Scientist: The target is sirohydrochlorin cobaltochelatase from Pseudomonadota: MSGVDGLRSLLILAHGSRREASNDEVRGLATAVAARMDGRYDRVGCAFLELAEPDIAAAIEREIEVGCDEIVCLPYFLSAGRHVAEDIPAIIEAARERHPGVRVSLERYLGAQNRLAALIADVVP

The starting antibody Fv, numbered sequentially along each chain, is: VH: QVQLVQSGAEVKKPGASVKVSCKASGYTFDGRPFHWVRQAPGQGLEWMGRIAPVVGIVKYAPRLQDRVTMTRDTSTSTVYMELSSLRSEDTAVYYCARNQPGGGPMAYWGQGTTVTVSS VL: DVVMTQSPLSLPVTLGQPASISCKSSQSLVKSDGSNMLNWFQQRPGQSPRRLIYEASNRDSGVPDRFSGSGSGTDFTLKISRVEAEDVGVYYCMQSLQRPLTFGQGTRLEIK

The two are predicted to dock like this:
């Protein structure tokens, strides 16, 4: 349940790749997710830790600039390396400090979601 | 320092339309929403809707959604509210109000625009 | 629509005495993050409304500390610890959780 007075945004956070086709797959995923949200989010986008634009900090700043006061971040990672688990949380905390009136939240990464095992079971022969 | 300056008073006949403007100044124009709220003489406050001006996303009060249109012009830092098919019960003071950075709705209010609908 | 009910609707107060205004909502105003989406406004005679409190208890900059908001869920209160002459006006609560945003009927505060 979200308030009507502001905008709610979802950001899918990926690592980024020198291979632009890989980054385009993440962008396509964000579009597909937006189509399935049934109005739960006013905006759905993606951002990259490195090697692609927008970077995570810049994406958060853009969402705030366009009027979002709630930003939900989902790390699109199948496993959490130490650097990734520390870097993304540090970026989120820095955004919270710069914008105390905006709720920036960090969900568990995709690989940690209970539904992933069911998805794997469903898609293999 | 945020200032909201609205257009002047209007007198309209039933069936006409009115378009009220609200110009923001005193800072960089950002995407935080503007609301429109009206107050009939001697009455309370009624929310009409809001617009997020950078992206143009609107939400209207369901009771008014068939008659109200909210637009913006980012080059002039101005938002607009247009109400069509006016009736005598639309006689009211129309306010714009704006959310603040860092918290909550309607922190800043315009001076109000009196719209009188009379036959 | 969420119905906002204020009491009392008329509040005569002796200068320097406390005042308390109740606002009750027909549904919970708790957002998923635990915040209460309830706001208080003051409208002095002949003026535009002015926000006093947002999210039930956060006082706006420039609002005197004699104003305080409290409550959660469906029951909210605005208190003025010592009423001053400039506090005369109408006070509105407003919920910002669901469309349409809705105001209470208003409480007219007057000095006896």
């Amino acid at each position: 349940m979200s308030g009507v007075d502001g905008l709610r945004s979802l950001l899918i956070l990926a690592h980024g790749s020198r291979r632009e086709a890989s980054n385009d797959e993440v962008r396509g995923l964000a579009t597909a997710v937006a189509a399935r949200m049934d109005g739960r989010y006013d905006r759905v986008g993606c951002a990259f830790l490195e090697l692609a634009e927008p970077d995570i900090a810049a994406a958060i700043e853009r969402e705030i600039e366009v009027g979002c006061d709630e930003i939900v971040c989902l790390p699109y990672f199948l496993s959490a390396g130490r650097h990734v688990a520390e870097d993304i949380p540090a970026i989120i905390e820095a955004a919270r400090e710069r914008h105390p009136g905006v709720r920036v939240s960090l969900e568990r990464y995709l690989g940690a979601q209970n539904r992933l095992a069911a998805l794997i079971a469903d898609v293999v022969p | 320092q945020v200032q909201l300056v609205q257009s002047g008073a209007e007198v309209k006949k039933p069936g006409a339309s009115v378009k009220v403007s609200c110009k923001a100044s005193g800072y960089t124009f950002d995407g935080r929403p503007f609301h429109w709220v009206r107050q009939a003489p001697g009455q309370g406050l009624e929310w009409m809707g809001r617009i997020a001006p950078v992206v143009g996303i609107v939400k209207y009060a369901p009771r008014l959604q068939d008659r109200v249109t909210m637009t913006r012009d980012t080059s002039t830092s101005t938002v607009y509210m247009e109400l069509s098919s006016l009736r005598s019960e639309d006689t009211a003071v129309y306010y714009c109000a704006r959310n603040q950075p860092g918290g909550g709705p309607m922190a800043y209010w315009g001076q109000g625009t009196t719209v009188t609908v009379s036959s | 629509d969420v119905v906002m009910t204020q009491s009392p609707l008329s509040l005569p107060v002796t200068l320097g005495q406390p005042a308390s205004i109740s606002c009750k909502s027909s549904q919970s105003l708790v957002k998923s993050d635990g915040s209460n989406m309830l706001n208080w406004f003051q409208q002095r005679p002949g003026q535009s409304p002015r926000r006093l409190i947002y999210e039930a208890s956060n006082r706006d900059s420039g609002v005197p500390d004699r104003f305080s908001g409290s409550g959660s869920g469906t029951d909210f209160t605005l208190k003025i610890s010592r009423v001053e002459a400039e506090d005369v006006g109408v006070y509105y609560c407003m919920q910002s959780l669901q469309r349409p945003l809705t105001f209470g009927q208003g409480t007219r505060l007057e000095i006896k």

Colleague: All the structures and binding changes here are computed predictions, not laboratory measurements.

Scientist: Should I expect heavy G102D to leave binding intact, or change it?

Colleague: Expect it to stay about the same. Heavy G102, in CDR-H3, only grazes target G101, and the aspartate finds no steady partner. Elsewhere, heavy N99 gains a hydrogen bond to target D5 while light S96 stops resting against it. The starting design remains the parent, the one we build on.

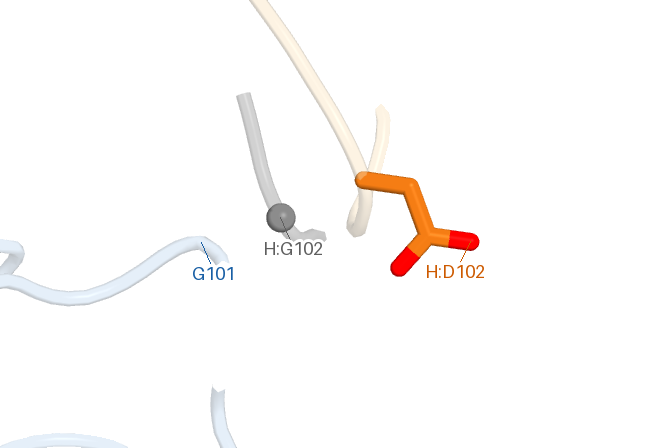
Heavy G102D near target G101, with the old side chain gray, the new one orange and target residues blue. Dashes in these pictures mark polar contacts in a single prediction; only those that persist from model to model count as bonds in the text.

Scientist: Does heavy P105A make the antibody less effective at binding?

Colleague: No, it is predicted to be about equally effective. Proline and alanine both lie against target D5 from this CDR-H3 position, which suggests the contact doesn't need the ring. We keep the parent.

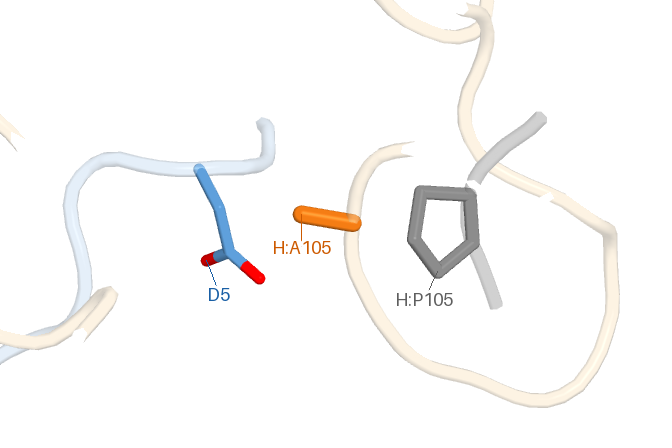
Heavy P105A beside target D5.

Scientist: Would you class heavy I57L as affinity-enhancing, affinity-reducing or neutral?

Colleague: Neutral, as modelled. In CDR-H2, isoleucine just brushes target L7 and D42, whereas leucine settles against both. The closer fit of an equally sized hydrophobic side chain brings no evident benefit, so isoleucine stays.

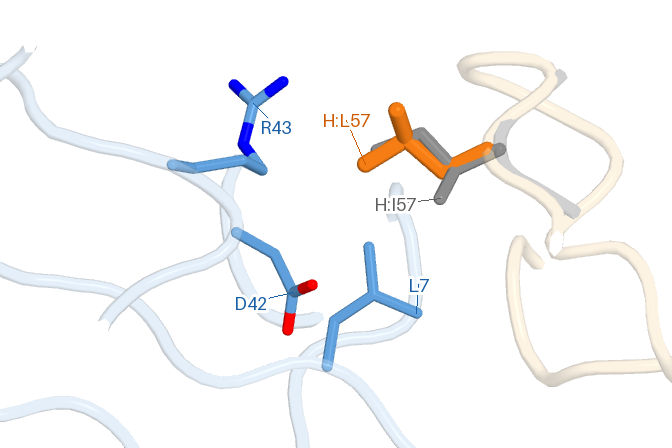
Heavy I57L with target L7, D42 and R43.

Scientist: Relative to the parent, would light R99M raise or lower binding?

Colleague: Raise it, the prediction says. Both side chains meet target V4 from CDR-L3, but uncharged methionine is plausibly a better neighbour for a hydrophobic valine. Light L101 loses its contact with that valine, while heavy R50 comes against target D5, heavy N99 hydrogen-bonds to the same aspartate, and heavy G102 forms a backbone hydrogen bond with target G101. This variant becomes the parent.

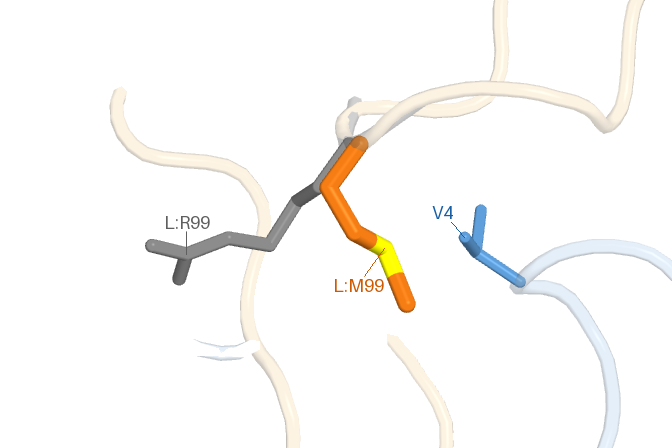
Light R99M beside target V4, with the old binder laid onto the new pose.

Scientist: If we introduce heavy R50Q, should the binder improve?

Colleague: No, expect no meaningful change. Heavy R50, in CDR-H2, hydrogen-bonds to the backbone of target V4 and G6, lies against target D5 and forms a salt bridge with target D42. Glutamine only skims target G3 and V4. However, the pose shifts, and heavy N99 and light L101 pick up contacts with target V4, which may compensate. The parent keeps its arginine.

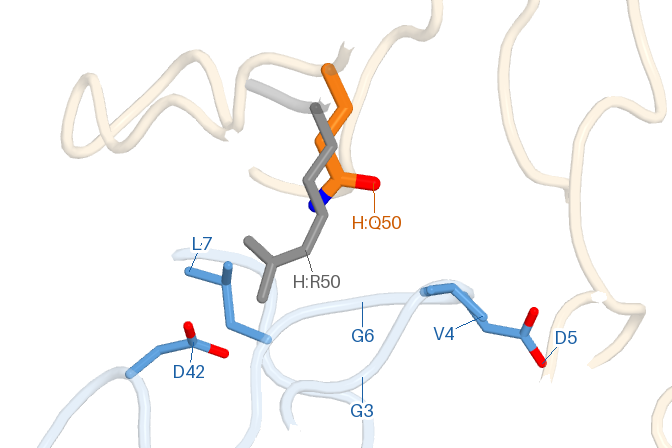
Heavy R50Q with target G3 through L7 and D42.

Scientist: Would heavy R50E leave binding intact, or change it?

Colleague: Change it, and much for the worse, by prediction. The variant has no reliable placement on the target, so I can't say what replaces the arginine's contacts. Since neutral glutamine is tolerated, the likely trouble is putting a negative charge near target D5 and D42, more than losing the positive one. The parent stands.

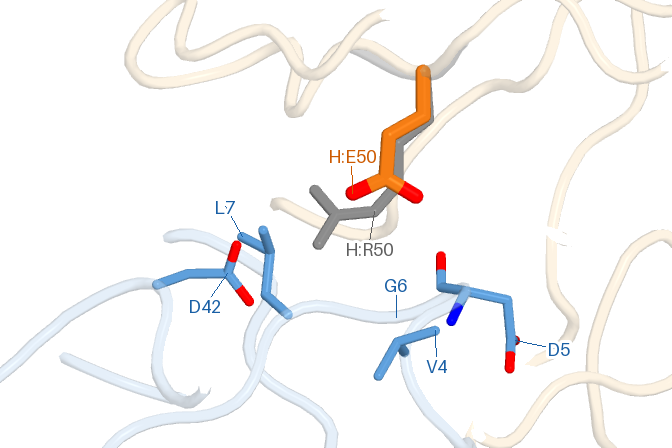
Heavy R50E laid onto the earlier design's pose, with target V4 through L7 and D42.

Scientist: Does heavy V55I render the binder less effective?

Colleague: No, its computed binding is about the same. This CDR-H2 valine touches target V66. Isoleucine keeps that contact and also reaches target R43, while light M37 loses touch with target G3. The extra carbon seems to fit in this parent without helping, so we retain valine.

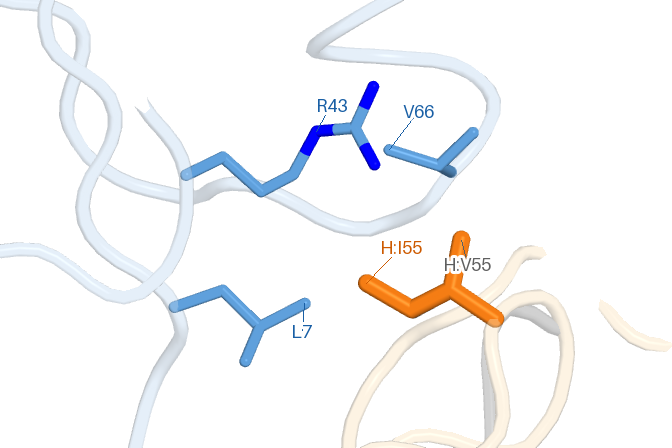
Heavy V55I with target L7, R43 and V66.

Scientist: How would you classify heavy A52L?

Colleague: Affinity-reducing, in the prediction. The small CDR-H2 alanine sits against target L7. Leucine touches target G6 as well, but the pose moves, and heavy H35 loses both its packing and its hydrogen bond to the backbone at target D5. I infer that the added bulk disturbs the fit more than the new contacts repay. We leave this swap out.

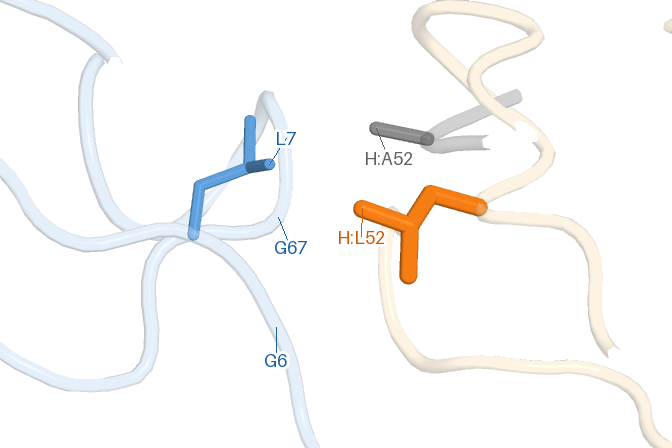
Heavy A52L with target G6, L7 and G67.

Scientist: Does light L101N reduce how well the antibody holds on?

Colleague: Yes, the modelled hold is weaker. In the parent, this CDR-L3 leucine rests against target D5, whereas asparagine meets target V4. Heavy H35 likewise trades target D5 for V4, and heavy R50 loses its hydrogen bond to that valine's backbone. Target D5 also ends up near light E55, a like charge. Leucine may help seat this stretch of the target, and it stays.

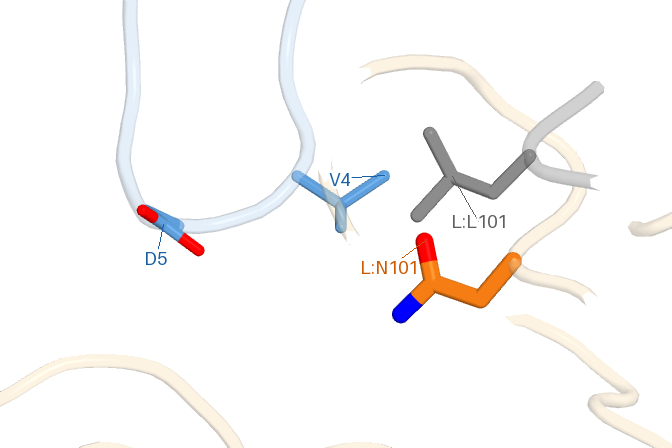
Light L101N beside target V4 and D5.

Scientist: Would heavy A52I be expected to raise or lower binding against the parent?

Colleague: Lower it, and the predicted drop is large. Like leucine, isoleucine adds target G6 to alanine's contact with target L7. Two hydrogen bonds to the target backbone disappear, from heavy H35 to D5 and from heavy R50 to V4, despite gains elsewhere. Both larger residues fare badly, suggesting tight space, and isoleucine's branch near the backbone may be especially awkward. We keep alanine.

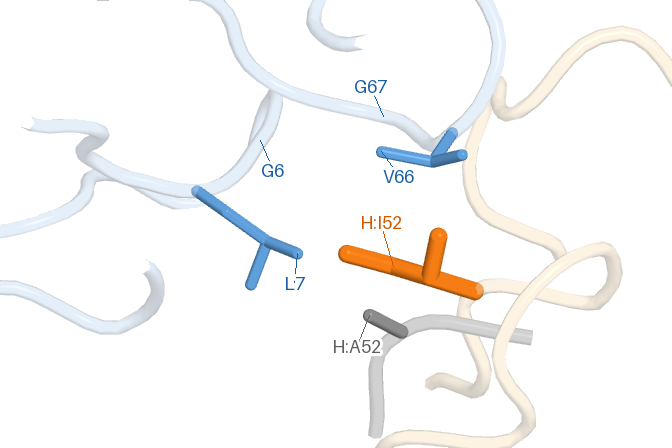
Heavy A52I with target G6, L7, V66 and G67.

Scientist: If we introduce heavy V54F, should we expect an improvement?

Colleague: Yes, better binding is expected. Valine and phenylalanine both contact target V66 from CDR-H2, but the ring probably covers that hydrophobic side chain more fully. Heavy I57 also comes against target D42, and light K31 no longer sits close to the like-charged target R8, either of which could contribute. This is the new parent, carrying light R99M too.

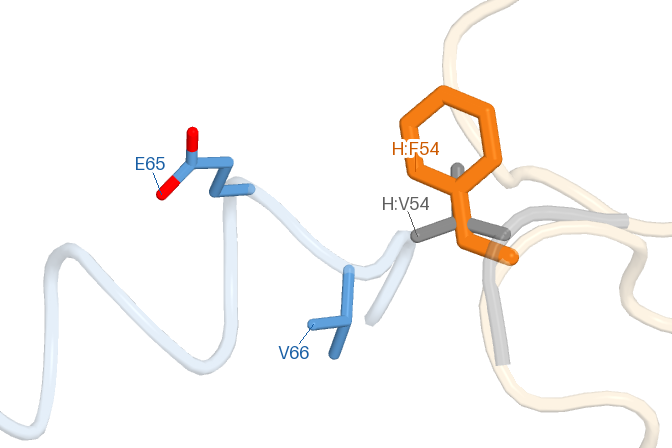
Heavy V54F beside target E65 and V66.

Scientist: Should light L101S leave binding intact, or change it?

Colleague: It is predicted to change it for the worse. Serine, like asparagine, contacts target V4 where leucine contacts target D5. Heavy H35 loses its hydrogen bond to that aspartate's backbone, and heavy R32 loses a salt bridge with target D69. Two polar replacements behaving alike suggest that leucine's hydrophobic bulk matters here. The parent is unchanged.

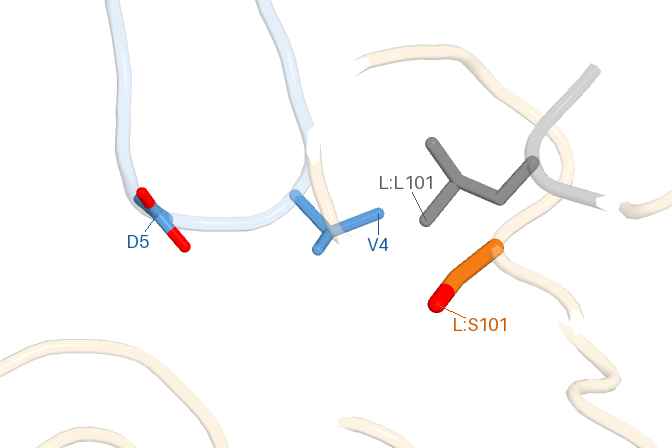
Light L101S beside target V4 and D5.

Scientist: On the current parent, does heavy V55I make the binder less effective?

Colleague: Yes, this time it is modelled as less effective. Either residue touches target V66, but isoleucine now adds no contact with target R43. Heavy I57 leaves target D42 and light K31 is back near target R8, undoing the changes that accompany heavy V54F. Perhaps the neighbouring phenylalanine leaves less room, so a swap tolerated in one parent carries a cost in another. Valine stays.

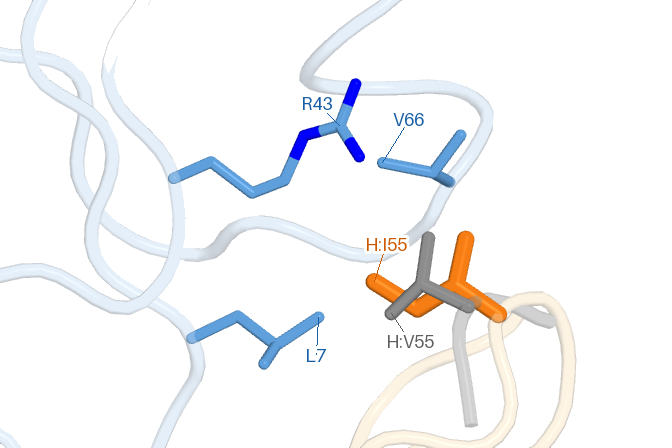
Heavy V55I with target L7, R43 and V66.

Scientist: Is light S96N affinity-enhancing, affinity-reducing or neutral?

Colleague: Affinity-enhancing, as computed. This CDR-L3 serine makes a backbone-to-backbone hydrogen bond with target V4 and lies against target D5. Asparagine preserves both and adds a hydrogen bond to the aspartate. Its amide is a good donor for a carboxylate and reaches farther than serine's hydroxyl, which probably explains the gain. We carry it forward.

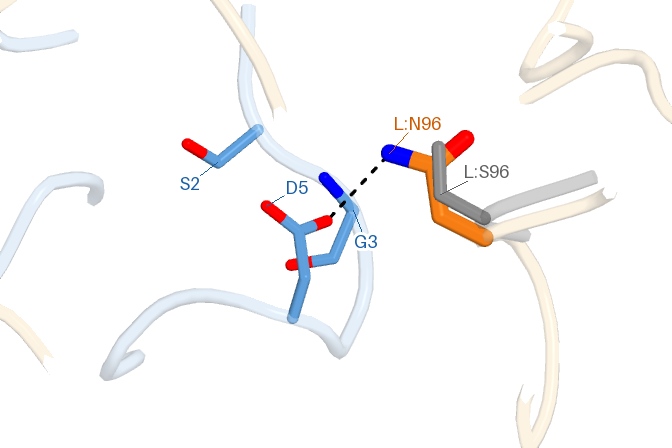
Light S96N with target S2, G3 and D5.

Scientist: Which variant is best overall?

Colleague: The one combining light R99M, heavy V54F and light S96N. Its predicted binding is far better than the starting design's, and its interface is modelled with confidence. Its sequence is: VH: QVQLVQSGAEVKKPGASVKVSCKASGYTFDGRPFHWVRQAPGQGLEWMGRIAPFVGIVKYAPRLQDRVTMTRDTSTSTVYMELSSLRSEDTAVYYCARNQPGGGPMAYWGQGTTVTVSS VL: DVVMTQSPLSLPVTLGQPASISCKSSQSLVKSDGSNMLNWFQQRPGQSPRRLIYEASNRDSGVPDRFSGSGSGTDFTLKISRVEAEDVGVYYCMQNLQMPLTFGQGTRLEIK

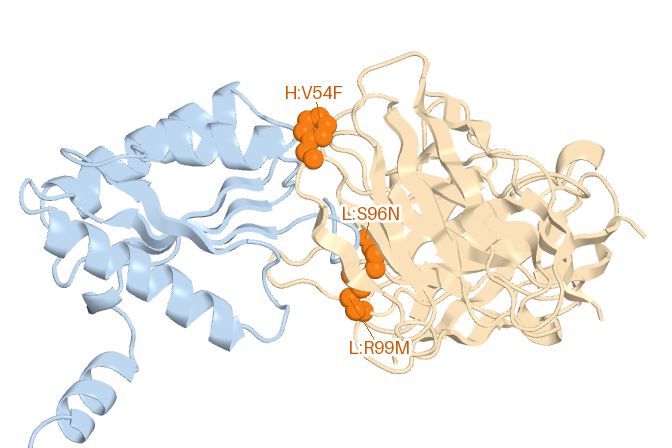
The whole final complex, with the target pale blue, the binder pale orange and side chains that differ from the start as orange spheres.

Scientist: So what does this target want from a binder?

Colleague: The predictions favor a close grip on its N-terminal loop. Target D5 takes hydrogen bonds from light N96 and heavy N99, with heavy H35 bonding to its backbone and light L101 alongside. Hydrophobic partners suit the nonpolar spots: light M99 at target V4, a small heavy A52 at target L7, and an aromatic heavy F54 beside a compact heavy V55 at the helical target V66. Salt bridges join heavy R32 to target D69, light K31 to target E70 and light D33 to target R103, though no swap tests those.

They disfavor extra bulk at heavy 52, isoleucine at heavy 55 once heavy F54 is present, and polar asparagine or serine at light 101. At heavy 50, near target D5 and D42, they accept arginine or glutamine but weigh heavily against acidic glutamate.